Designing a minibinder against a Clostridium JAB domain protein

The target was a JAB domain-containing protein from Clostridium, possibly a single domain of a longer chain. Its site combined strand and loop residues with neighboring helices, offering both nonpolar side chains and polar groups. The binder was a 91-residue miniprotein.

Target sequence: MEKYKIDDRTNLIISNLAIKKLNKYRQLGRMKENGGILLGKIKADFSEFIICDISEPCEKDKKFRYGFVRNKENAQKIINEVWKNSNGEVVYIGEWHSHPECNPKPSHVDNELIIRCSKEISNLPTFIFLIIIGQDGSKYISCKKVGTDDLKELNKEE

Starting binder sequence: MAEDKELKSLRLSVEFDDGKETARLILSKEGDKAEVKIEKLSDSKELEKKVKELIEDFKKVKNVEDLIDFVKKYEKLGFTIGYVSLPPKFK

This is the structural model for those sequences.
Amino acid sequence: MEKYKIDDRTNLIISNLAIKKLNKYRQLGRMKENGGILLGKIKADFSEFIICDISEPCEKDKKFRYGFVRNKENAQKIINEVWKNSNGEVVYIGEWHSHPECNPKPSHVDNELIIRCSKEISNLPTFIFLIIIGQDGSKYISCKKVGTDDLKELNKEE
Amino acid sequence: MAEDKELKSLRLSVEFDDGKETARLILSKEGDKAEVKIEKLSDSKELEKKVKELIEDFKKVKNVEDLIDFVKKYEKLGFTIGYVSLPPKFK
Repeated sequence: MEKYKIDDRTNLIISNLAIKKLNKYRQLGRMKENGGILLGKIKADFSEFIICDISEPCEKDKKFRYGFVRNKENAQKIINEVWKNSNGEVVYIGEWHSHPECNPKPSHVDNELIIRCSKEISNLPTFIFLIIIGQDGSKYISCKKVGTDDLKELNKEE
Repeated sequence: MAEDKELKSLRLSVEFDDGKETARLILSKEGDKAEVKIEKLSDSKELEKKVKELIEDFKKVKNVEDLIDFVKKYEKLGFTIGYVSLPPKFK
């Protein structure tokens, strides 16, 4: 697993399963961009967010060399299924996609994605996460606190 | 510190099990309405009193800071507080 600090009292954990799936969908060679949603758990004291799984690309997604648009209907179906199967403990907490470079950096479009998604989730004071997986397995990770303009890049803890 | 936002919707699982007595509850709140489902509660006056106090304190939770204090208090008293459950709405 990997651990990231959000602030003095709050951490993000990424499970081995999620890391394995992100690495599976690295954008190598002439591949089109892959992407999906982040699925996770939120501790009741909000001290810890856990990305326990990701959705995988599907045929209904729109994929381009430098762009990815996840199918909203498929994403909602996945969210409903994981919610039901986990007795409500696993929820939508963000977005992921690939970049064809090493050490990926977000574009303006990528930052707009996390902002837009944060406006669609308004029922708790939580974070929405963005993960960009590079071809070398490195990750760019950011979060946005719902209801604020703050966008923050996260750094891995050792 | 970031400012806390009011909690409009909340669902938690709560358990107590010390090997002799058990309690298992589902607590939910929608706006000002709180609901409690007791799935298991041992016949013990001490545990029943603790559970009653827990329910009363849960009804008072209005924001994230209140929730953090609630979780800390009842974990010290031997309860296990589960993960936050959100409605699976993506609209």

At the start, the binder's second helix lay against target Ala44, Asp45 and Phe46, while its C-terminal loop ran from target Ile42 toward Trp83 and Tyr92. Every swap below was made in the binder and compared with the current lead, the best design up to that point. All structures and effects on binding were computed, and none was checked by experiment.

Design 1. Ile68Lys with Gly82Lys ranked better than the start. In the second helix, Lys68 kept isoleucine's packing on target Asp45, though it brought a positive charge near target Arg9. In the C-terminal loop, Gly82 had hardly reached the target, whereas Lys82 formed a salt bridge with target Glu89. Lysines plausibly suited these acidic neighbors, but the swaps came together and the pose shifted, so neither could be credited alone. Both were carried forward in the current lead.

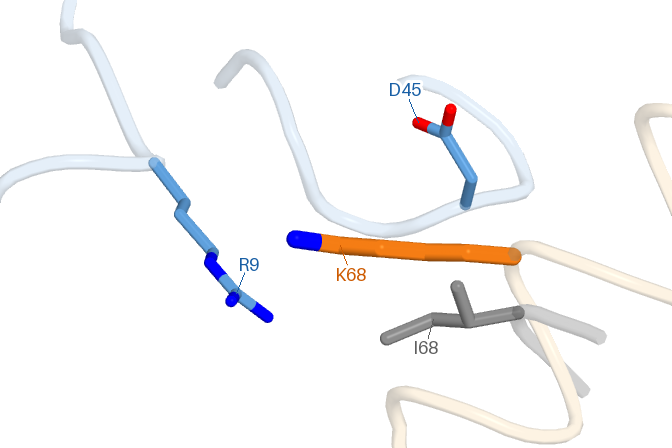
Ile68Lys near target Arg9 and Asp45, with the old side chain in gray, the new one in orange and target residues in blue. These views use one predicted model apiece and draw its polar contacts as dashes; some don't hold up in repeat predictions, and the text doesn't count them.

Design 2. Val84Pro was strongly disfavored by the calculation. This loop valine had rested against target Gly88, and with proline the binder could not be placed with confidence. Proline restricts the backbone and lacks an amide hydrogen, which may have mattered at a position whose backbone had bonded to target Ile42 in the starting model.

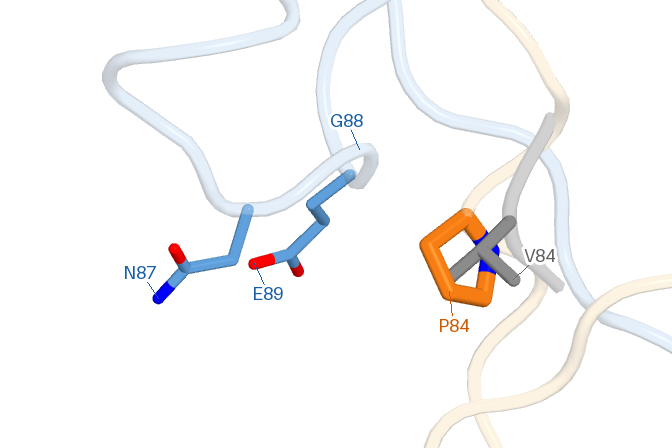
Val84Pro with target Asn87, Gly88 and Glu89.

Design 3. With Leu67Ala and Val71Glu, the modelled interface deteriorated sharply. Helix residue Leu67 had covered target Ala44, Asp45 and Phe46, but alanine only grazed that patch. Val71 had packed on target Ala44 and Asp45, and glutamate instead put a negative charge beside the aspartate. Lost packing and charge repulsion were both plausible causes, and the pair was discarded.

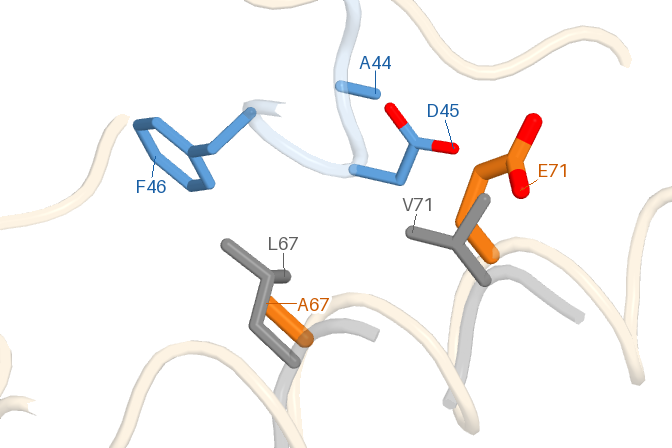
Leu67Ala and Val71Glu beside target Ala44, Asp45 and Phe46.

Design 4. Tyr83Phe was predicted to bind far worse. Both rings packed on target Ile42 and Phe46 from the C-terminal loop, so the contacts did not explain the drop. The only chemical difference was the hydroxyl, and tyrosine stayed.

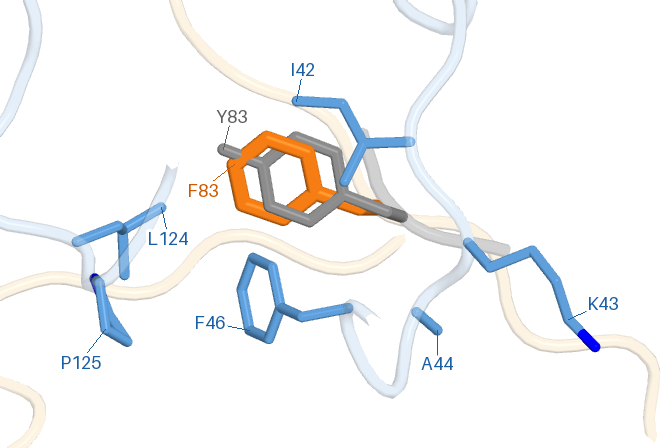
Tyr83Phe among target Ile42, Lys43, Ala44, Phe46, Leu124 and Pro125.

Design 5. Leu7Ala together with Lys91Tyr ranked worse. Shortening Leu7, in the N-terminal loop, removed its packing on target Phe46. At the other end of the chain, Tyr91 kept the backbone hydrogen bond to target Lys72 but lost lysine's packing and backbone bond with target Glu120. Either loss could have mattered, and neither swap was kept.

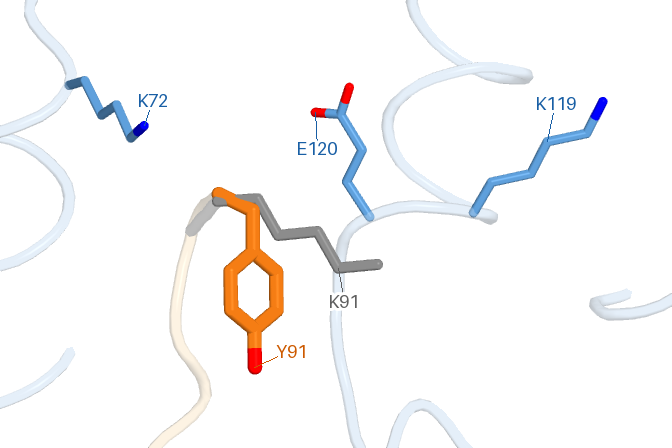
Lys91Tyr near target Lys72, Lys119 and Glu120.

Design 6. The combination of Leu67Ser and Lys89Leu was computed to be unfavorable. Ser67 hydrogen-bonded to the backbone of target Ala44 and still touched Phe46, but gave up leucine's broader packing. Loop residue 89 bonded to target Ser122 through its backbone as either lysine or leucine. Binder Pro88 also slipped off target Ile121, leaving the cause uncertain, and the current lead stood.

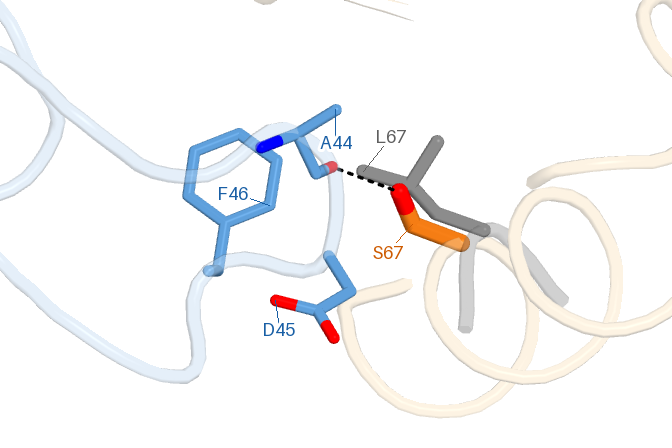
Leu67Ser against target Ala44, Asp45 and Phe46.

Design 7. Val71Met ranked far worse and was dropped. Methionine still packed on target Ala44 but no longer on Asp45. The pose shifted, and helix neighbors Leu67 and Lys68 also came away from that aspartate. A longer side chain probably fitted poorly where compact valine had let the helix sit close.

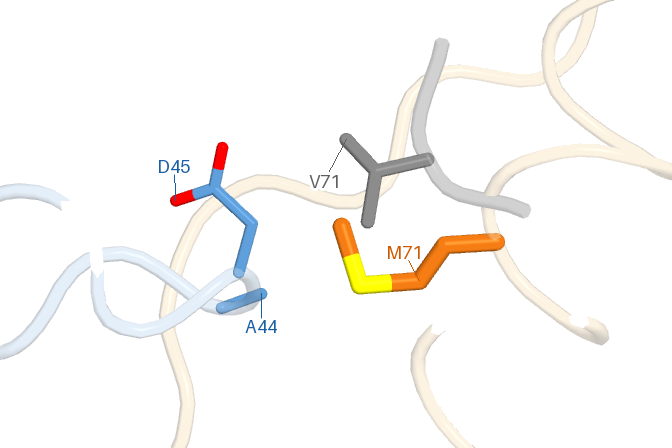
Val71Met next to target Ala44 and Asp45.

Design 8. The calculation disfavored Pro87Phe paired with Lys91Glu. In the C-terminal loop, Pro87 had packed on target Trp83, and phenylalanine reached target Asn80 as well. Glu91 kept the backbone bond to target Lys72 but lost the contacts with target Glu120, perhaps through charge repulsion. The effect of the ring could not be separated from that of the charge reversal, and both were set aside.

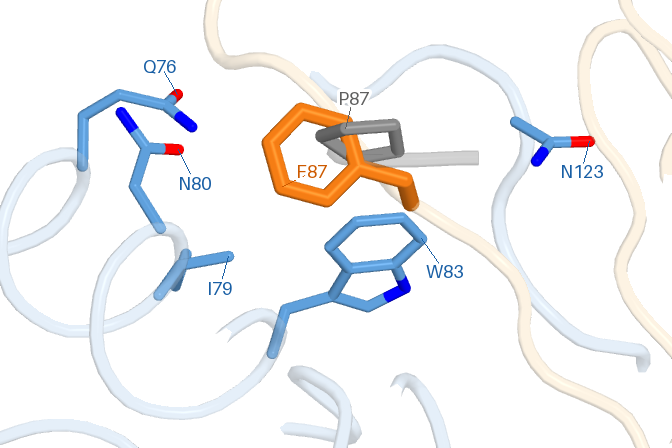
Pro87Phe with target Gln76, Ile79, Asn80, Trp83 and Asn123.

Design 9. With Ser13Asn, the modelled interface improved. Ser13, on the first strand, had made no lasting contact, whereas asparagine hydrogen-bonded to target Glu89 and the backbone of target Asn87. Its longer amide side chain apparently bridged a gap that serine could not. The pose shifted too: binder Arg11 engaged target Trp83 and Asn87, while Leu67 and Val71 left target Asp45. This became the current lead, with Lys68, Lys82 and Asn13.

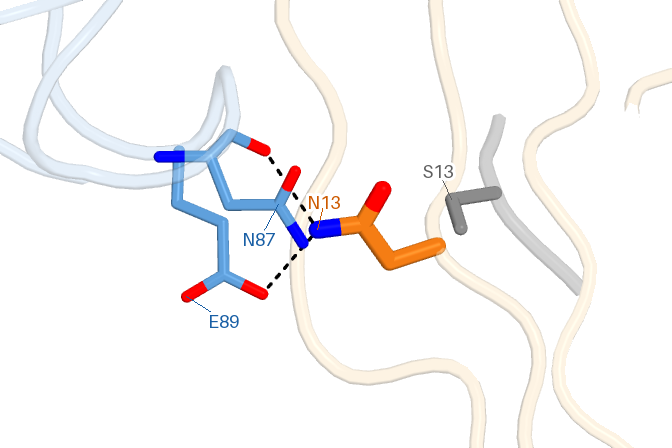
Ser13Asn facing target Asn87 and Glu89.

Design 10. Lys91Arg was predicted to bind worse. In the current lead, the terminal lysine only brushed target Glu120, while arginine made backbone hydrogen bonds with target Lys72 and Glu120. The charge was conserved and contacts were added, so these changes did not account for the result. Lysine was retained.

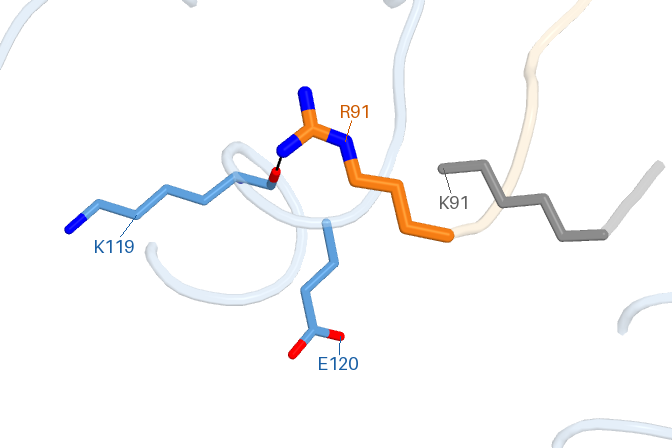
Lys91Arg near target Lys119 and Glu120, with the old binder laid onto the new pose.

Design 11. Val84Tyr made the modelled interface deteriorate badly. By now Val84 shared a backbone hydrogen bond with target Ile42 and nestled against Ile42, Ala44 and Phe46. Tyrosine lost all of this and lay on target Trp83 instead, in a shifted pose that pulled binder Arg11 off target Trp83 and Asn87. Together with the proline result, this suggested a need for a small side chain on an ordinary backbone, and valine stayed.

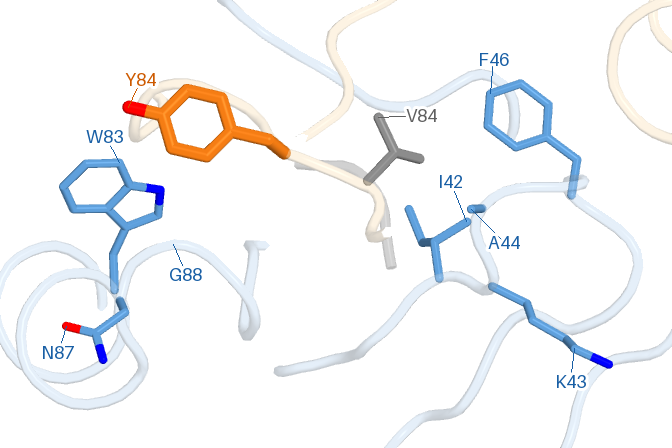
Val84Tyr with target Ile42, Ala44, Phe46, Trp83 and Asn87.

Design 12. Val64Leu was computed to be highly unfavorable and was not kept. Both residues packed on target Phe46 from the second helix. The extra bulk or different branching may have fitted poorly, but the contacts showed no clear cause.

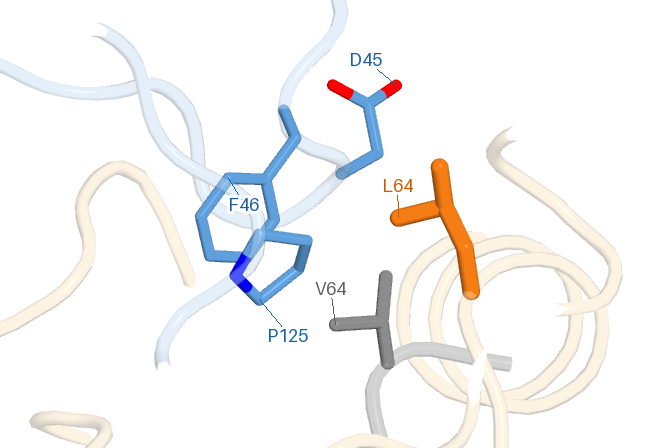
Val64Leu beside target Asp45, Phe46 and Pro125.

Design 13. Lys82Leu ranked far worse. In the current lead, Lys82 contributed a backbone hydrogen bond with target Ala44 in place of its earlier salt bridge. Leucine lost that bond and only skimmed target Ile42, Lys43 and Ala44, while binder Arg11 lost contacts with target Trp83 and Asn87. Lysine may have helped position the loop at this polar edge, and it remained.

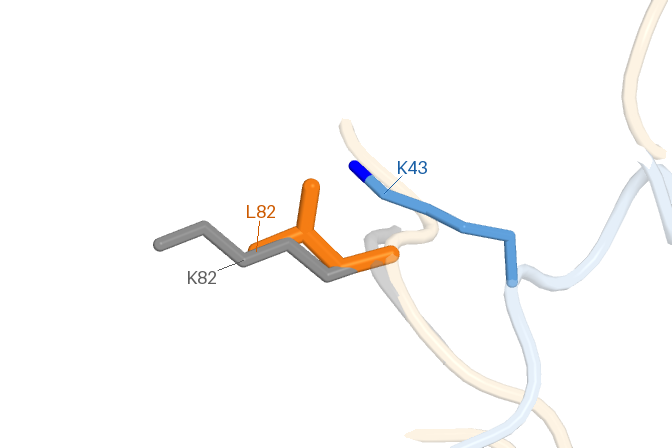
Lys82Leu next to target Lys43.

Design 14. Leu67Ser, this time alone, was disfavored by the calculation. Like leucine, serine touched target Phe46, and it again bonded to the backbone of target Ala44. However, the pose shifted and binder Arg11 lost its hold on target Trp83 and Asn87. The new hydrogen bond apparently could not replace leucine's nonpolar bulk, a reading consistent with the earlier alanine design. Leucine was kept.

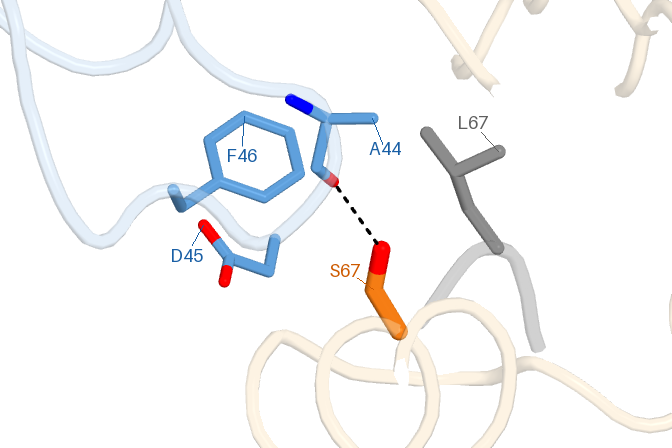
Leu67Ser with target Ala44, Asp45 and Phe46.

Design 15. Pro87His was predicted to bind better. Proline had packed only on target Trp83, whereas histidine also covered target Ile79 and hydrogen-bonded to target Asn80. Nearby, binder Leu86, Pro88 and Phe90 gained packing on target Ile42, Leu124 and Glu120, respectively, although Arg11 left target Trp83. A ring able to both pack and hydrogen-bond seemed well matched to this partly polar helix face, and the swap was carried forward.

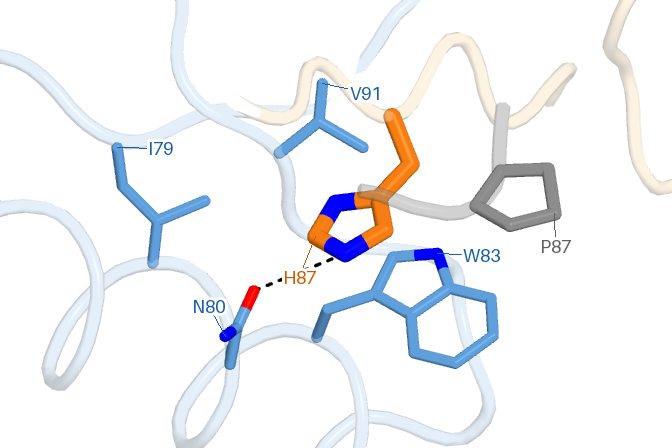
Pro87His against target Ile79, Asn80, Trp83 and Val91.

Design 15 was the best overall, combining Ser13Asn, Ile68Lys, Gly82Lys and Pro87His. It ranked far better than the start, and its interface was predicted with confidence.

Final binder sequence: MAEDKELKSLRLNVEFDDGKETARLILSKEGDKAEVKIEKLSDSKELEKKVKELIEDFKKVKNVEDLKDFVKKYEKLGFTIKYVSLHPKFK

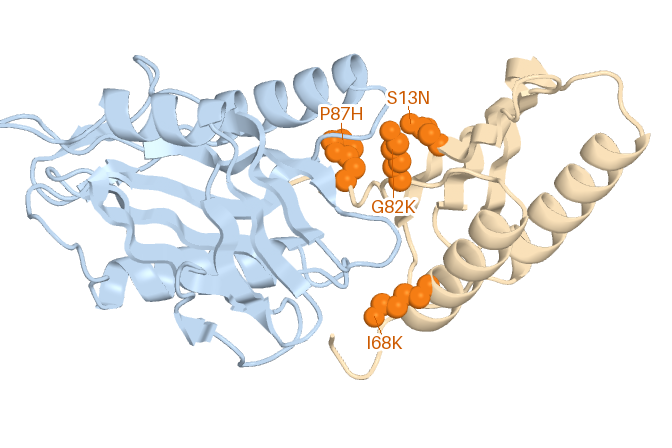
The final complex, with the target in pale blue, the binder in pale orange and side chains that differ from the start as orange spheres.

What the predictions favored against this target was a close-fitting nonpolar core bordered by polar contacts. The binder's C-terminal loop carried much of the interface, with Tyr83 and compact Val84 along target Ile42 and its neighbors, and a packing, hydrogen-bonding His87 at target Ile79, Asn80 and Trp83. Binder Leu86, Pro88 and Phe90 supplied further nonpolar packing but were never varied. On the second helix, the calculation preferred Val64, Leu67 and Val71 against target Ala44 and Phe46. At the edges it favored Asn13, alongside Arg11, at the target's Asn87 to Glu89 loop, and lysines at 82 and 91, while Lys68 was supported only as part of a pair.

The predictions argued against enlarging the valines at binder positions 64, 71 and 84, putting proline at 84, shrinking Leu67, removing the Tyr83 hydroxyl or replacing Lys82 with leucine. Glutamates near target Asp45 or Glu120 also looked risky, though they appeared only in paired swaps. Neither a conservative swap nor an added hydrogen bond guaranteed a better predicted interface.